The target was the flagellar protein FliT from Pseudomonadota.

Target sequence: MASALAYSLVDQYCVARDALNEVDSDLGCISALLADVADKIVDDPDSLSPESLQQWPSHEAIRSMIRARKHYHDAMQAAWTHMTDKDRRTVGRMPPFGASDPTRPLI

Starting binder sequence: SEIAKYILKIAKTLVVMYRSAKKVGDEELAEQIKKALKKWYSALKILIDLSKDDEDAQDTLETAKTLIKEAIEQ

All structures and changes in binding described here were computational predictions rather than laboratory measurements.

## Variant E28D

The E28D variant was predicted to keep the affinity of its parent, the starting design. Glu28, in the binder's second helix, had rested against the target's Ala99, which the shorter aspartate only grazed. That contact seemed dispensable, and the edit was not retained.

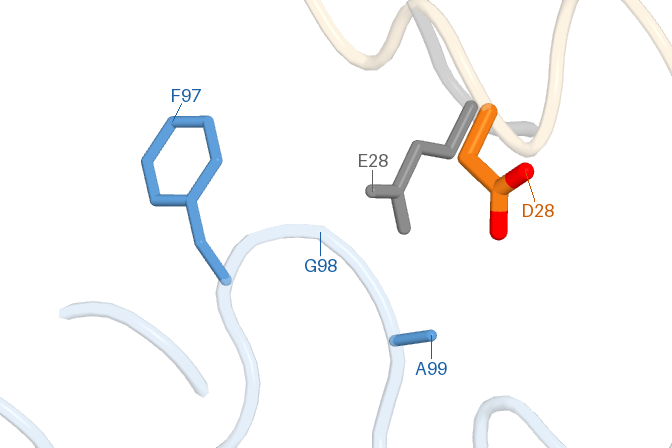
E28D is shown near Phe97, Gly98 and Ala99, with the old side chain gray, the new one orange and target residues blue. Each close-up shows one of several predicted models, with close polar atoms joined by dashes; the text counts only contacts that most of the models share.

## Variant V16A

Scoring V16A suggested poorer binding. Val16, in the binder's first helix, had contacted the target's His59, Ile62 and Arg63, whereas alanine reached only His59. Removing valine's methyl branches probably left this patch underfilled, and the parent was kept.

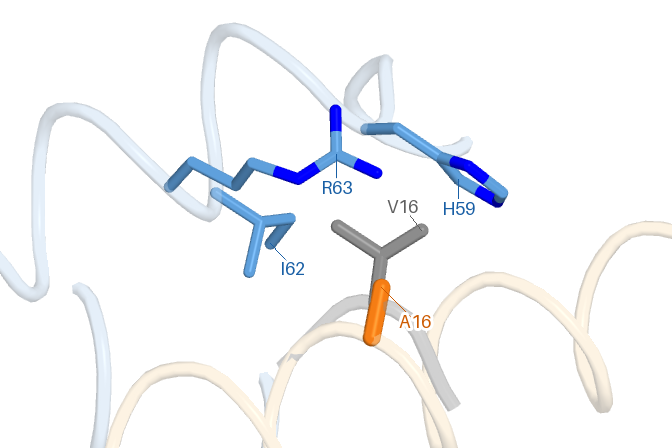
V16A is shown with target residues His59, Ile62 and Arg63.

## Variant L29F

In this model, L29F appeared to weaken binding. Phenylalanine preserved this second-helix position's contacts with the target's Ile66 and Arg69 and also reached Leu27. The contacts did not explain the decline, although a rigid ring may have fitted less comfortably. Leucine stayed.

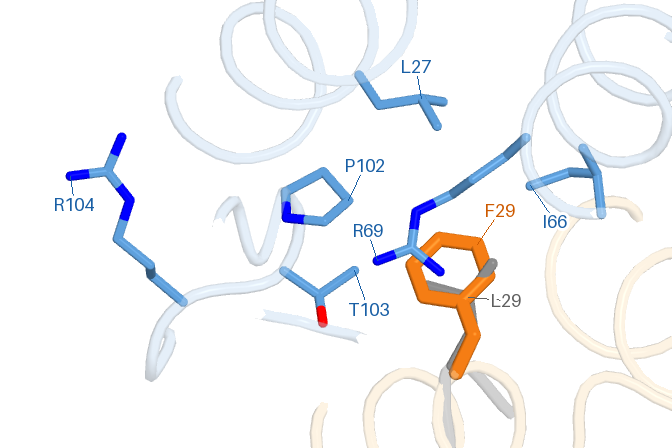
L29F is shown with nearby target residues, including Leu27, Ile66 and Arg69.

## Variant S20Q

S20Q appeared inconsequential for predicted binding. Like serine, glutamine at this first-helix position lay against the target's Arg63 and Ile66, while contacts elsewhere were both gained and lost. A longer neutral side chain seemed to offer no advantage and was not adopted.

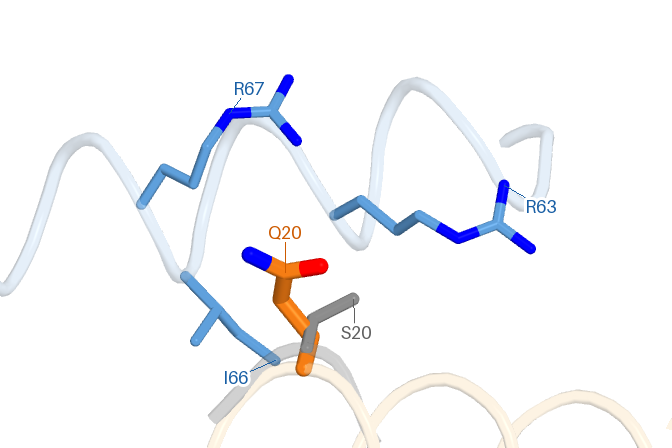
S20Q is shown with target residues Arg63, Ile66 and Arg67.

## Variant S20E

The S20E variant was predicted to gain affinity. Glutamate kept the contacts with the target's Arg63 and Ile66 and formed a salt bridge with Arg67. Because the similarly sized glutamine had made no difference, the negative charge was the likely cause. This variant became the parent.

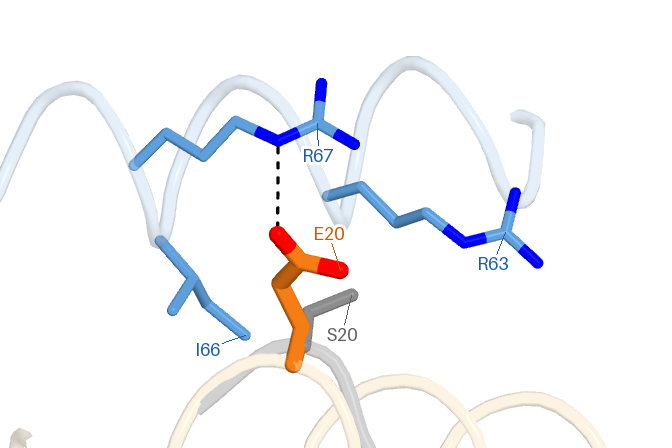
S20E is shown with target residues Arg63, Ile66 and Arg67.

## Variant E20A

Scoring E20A pointed to weaker binding than that of the new parent. Alanine still touched the target's Arg63 and Ile66 but lost Arg67 and the salt bridge, supporting the inference that charge pairing mattered here. Glu20 was retained.

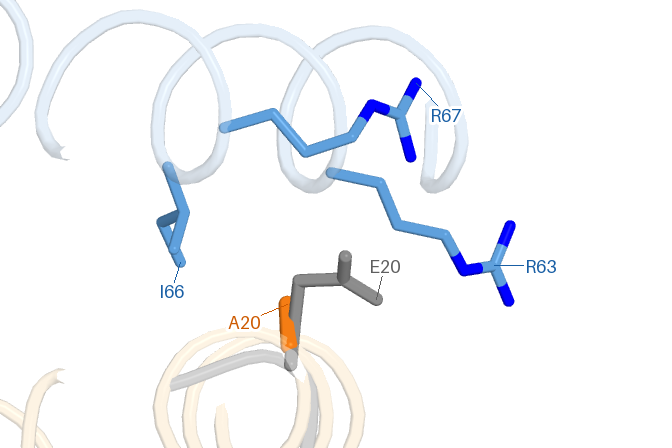
E20A is shown with target residues Arg63, Ile66 and Arg67.

## Variant E28D with Glu20 present

Repeated on this parent, E28D left the modelled binder no better or worse at binding. Glu28 had only brushed the target's Phe97 and Gly98, while aspartate settled against Gly98. These peripheral contacts again seemed unimportant, and the parent stood.

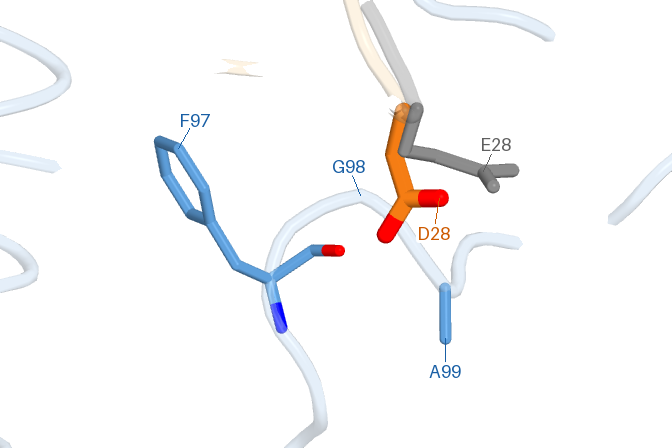
E28D is shown with target residues Phe97, Gly98 and Ala99.

## Variant I10L

I10L appeared beneficial to predicted binding. Both side chains at this first-helix position met the target's Leu34, Val37, Leu53 and Trp56, so leucine's different branching may simply have suited this hydrophobic surface better. The binder's Tyr6 also gained contacts with the target's Leu48 and Ser49 and a hydrogen bond to Ser52. The edit was carried forward.

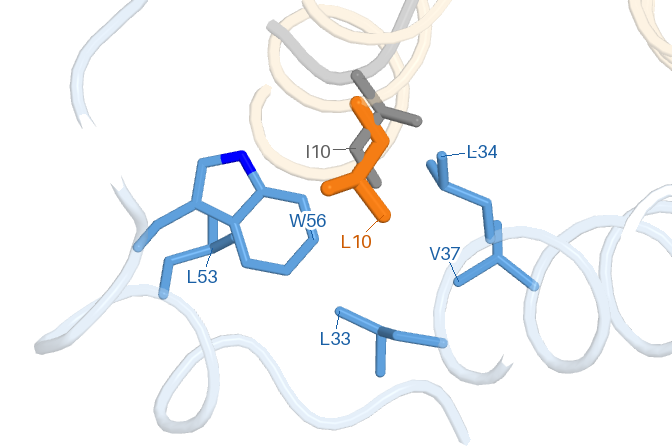
I10L is shown with nearby target residues, including Leu34, Val37, Leu53 and Trp56.

## Variant I33Y

The I33Y variant was expected to bind more tightly. Ile33, in the binder's second helix, had made no consistent target contact, and tyrosine only skimmed the target's Leu27, Ser31 and Ile66. The binder's Met17 also gained contact with the target's Ile30. These modest changes left the cause uncertain, though the ring may have improved neighbouring packing. Tyr33 joined the parent.

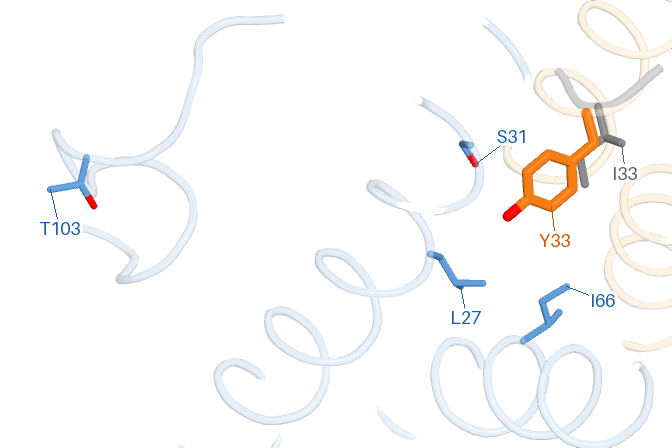
I33Y is shown with target residues Leu27, Ser31, Ile66 and Thr103.

## Variant A43L

Scoring A43L suggested unchanged binding. Leucine extended this second-helix position's reach from the target's Ile41 to Ala38, but the binder's Ile3 and Ile7 lost contact with the target's Leu48. Gains and losses may have cancelled, and alanine was kept.

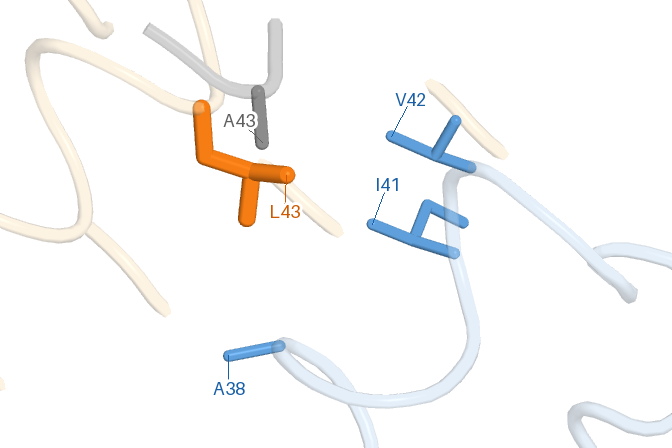
A43L is shown with target residues Ala38, Ile41 and Val42.

## Variant T13K

In this model, T13K appeared to strengthen binding. Lysine preserved this first-helix position's contacts with the target's Trp56 and Ile62, but exchanged threonine's hydrogen bond to Trp56 for one to the Pro57 backbone. The binder's Tyr6 now hydrogen-bonded to Trp56 instead. Lysine plausibly suited the site because its hydrocarbon stem could cover nonpolar surface while its amine reached a backbone carbonyl. The variant became the parent, despite bringing the binder's Lys23 near the target's similarly charged Arg67.

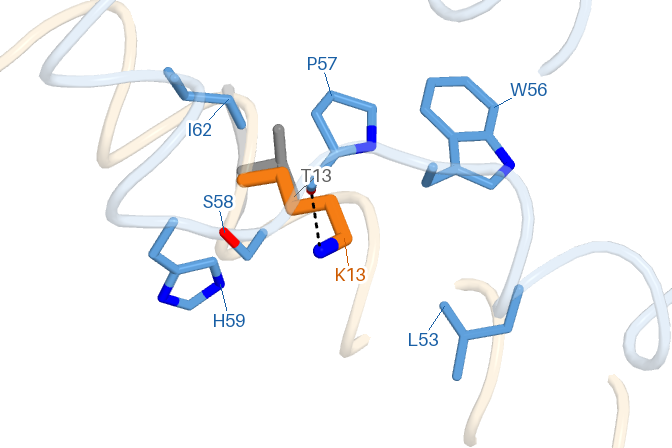
T13K is shown with nearby target residues, including Trp56, Pro57 and Ile62.

## Variant V16W

V16W appeared strongly detrimental to predicted binding. Tryptophan met the same target residues as valine, His59, Ile62 and Arg63, but the binder's Met17 lost contact with the target's Ile66. Binder Glu20 also traded its packing against Arg63 for a salt bridge to it. The bulky ring probably disturbed the surrounding fit. Together with V16A, this suggested a site for a medium-sized side chain, and valine remained.

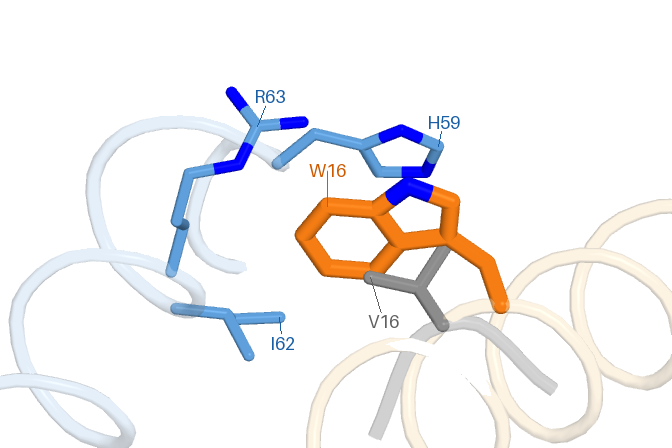
V16W is shown with target residues His59, Ile62 and Arg63.

## Variant D56E

The D56E variant was predicted to match the parent's affinity. Neither acidic side chain at this position in the binder's third helix made lasting contact with the target, consistent with the neutral result. The edit was not retained.

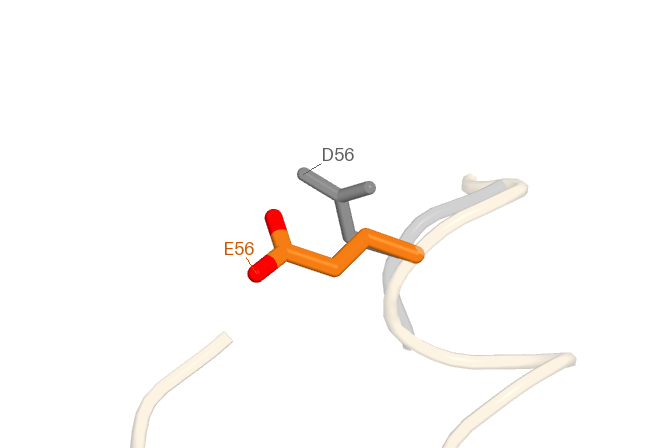
D56E is shown with no target residue close enough to be drawn.

## Variant E2W

Scoring E2W indicated poorer binding. Tryptophan, like glutamate, touched the target's Pro50 from the start of the first helix. However, the binder's Ile3 lost the target's Asp46 and Pro50, and binder Tyr6 lost Ser49. The ring may have displaced this end of the helix, and Glu2 was kept.

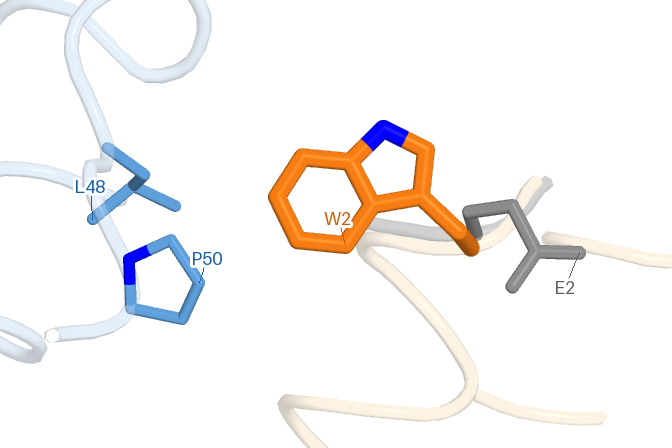
E2W is shown with target residues Leu48 and Pro50.

## Variant I7V

In this model, I7V appeared to leave binding as it was. The shorter valine at this first-helix position kept contact with the target's Ile41 but no longer reached Leu48. That extra reach seemed to contribute little, and the parent was unchanged.

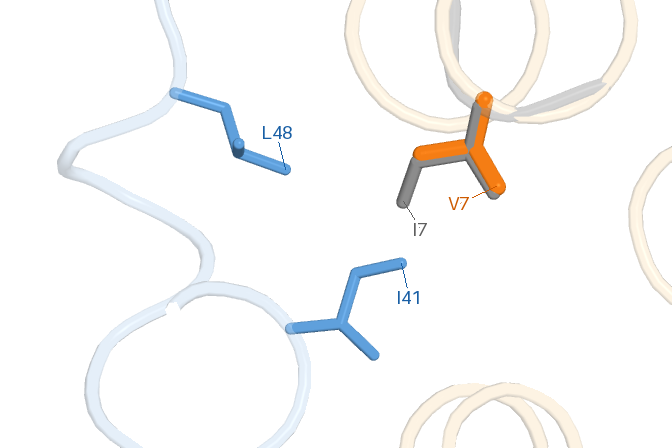
I7V is shown with target residues Ile41 and Leu48.

## Variant L47T

L47T appeared to have little effect on predicted binding. Leu47, in the binder's second helix, had lain against the target's Ile41 and Pro45. Threonine lost Pro45 but kept Ile41 and hydrogen-bonded to its backbone, perhaps compensating for the reduced packing. The edit was not adopted.

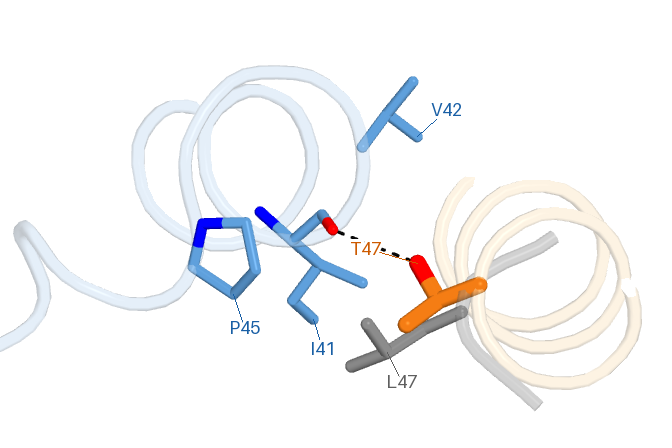
L47T is shown with target residues Ile41, Val42 and Pro45.

## The resulting design and the target's preferences

The best design combined S20E, I10L, I33Y and T13K. It was predicted to bind far better than the starting design, with a confidently modelled interface.

Final binder sequence: SEIAKYILKLAKKLVVMYREAKKVGDEELAEQYKKALKKWYSALKILIDLSKDDEDAQDTLETAKTLIKEAIEQ

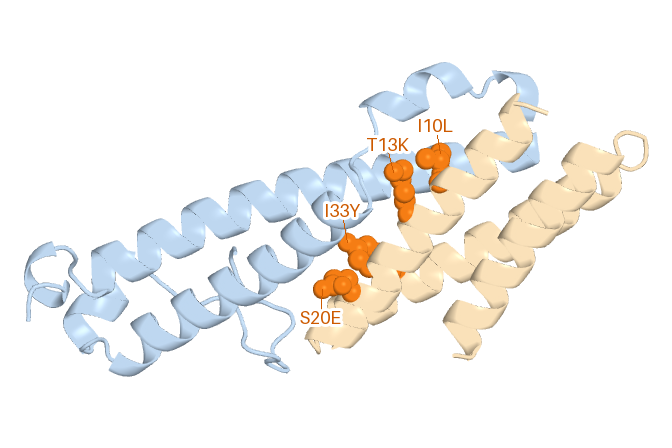
The whole final complex is shown with the target pale blue, the binder pale orange and side chains that differ from the start as orange spheres.

The predictions favored a binder whose first helix combined fitted nonpolar side chains with well-placed polar groups. The preferred residues were leucine at position 10, against the target's Val37 and Trp56; lysine at 13, reaching the Pro57 backbone; medium-sized valine at 16, against His59, Ile62 and Arg63; and negatively charged glutamate at 20, paired with Arg67. In the second helix, leucine was favored over phenylalanine at 29, and tyrosine over isoleucine at 33, although Tyr33 made little direct contact.

The binder's Tyr6, Met17 and Trp40 also supplied broad packing, while its Asp26 and Lys39 formed salt bridges with the target's Arg69 and Asp39, respectively. None of these was edited, so their importance was inferred from the structures alone.

The predictions argued against large aromatic residues at binder positions 2, 16 and 29, shrinking Val16, and removing the charge at 20. The edits tried at 7, 28, 43, 47 and 56 were tolerated without benefit. Overall, the models of FliT seemed to reward matched shape and charge more than added bulk.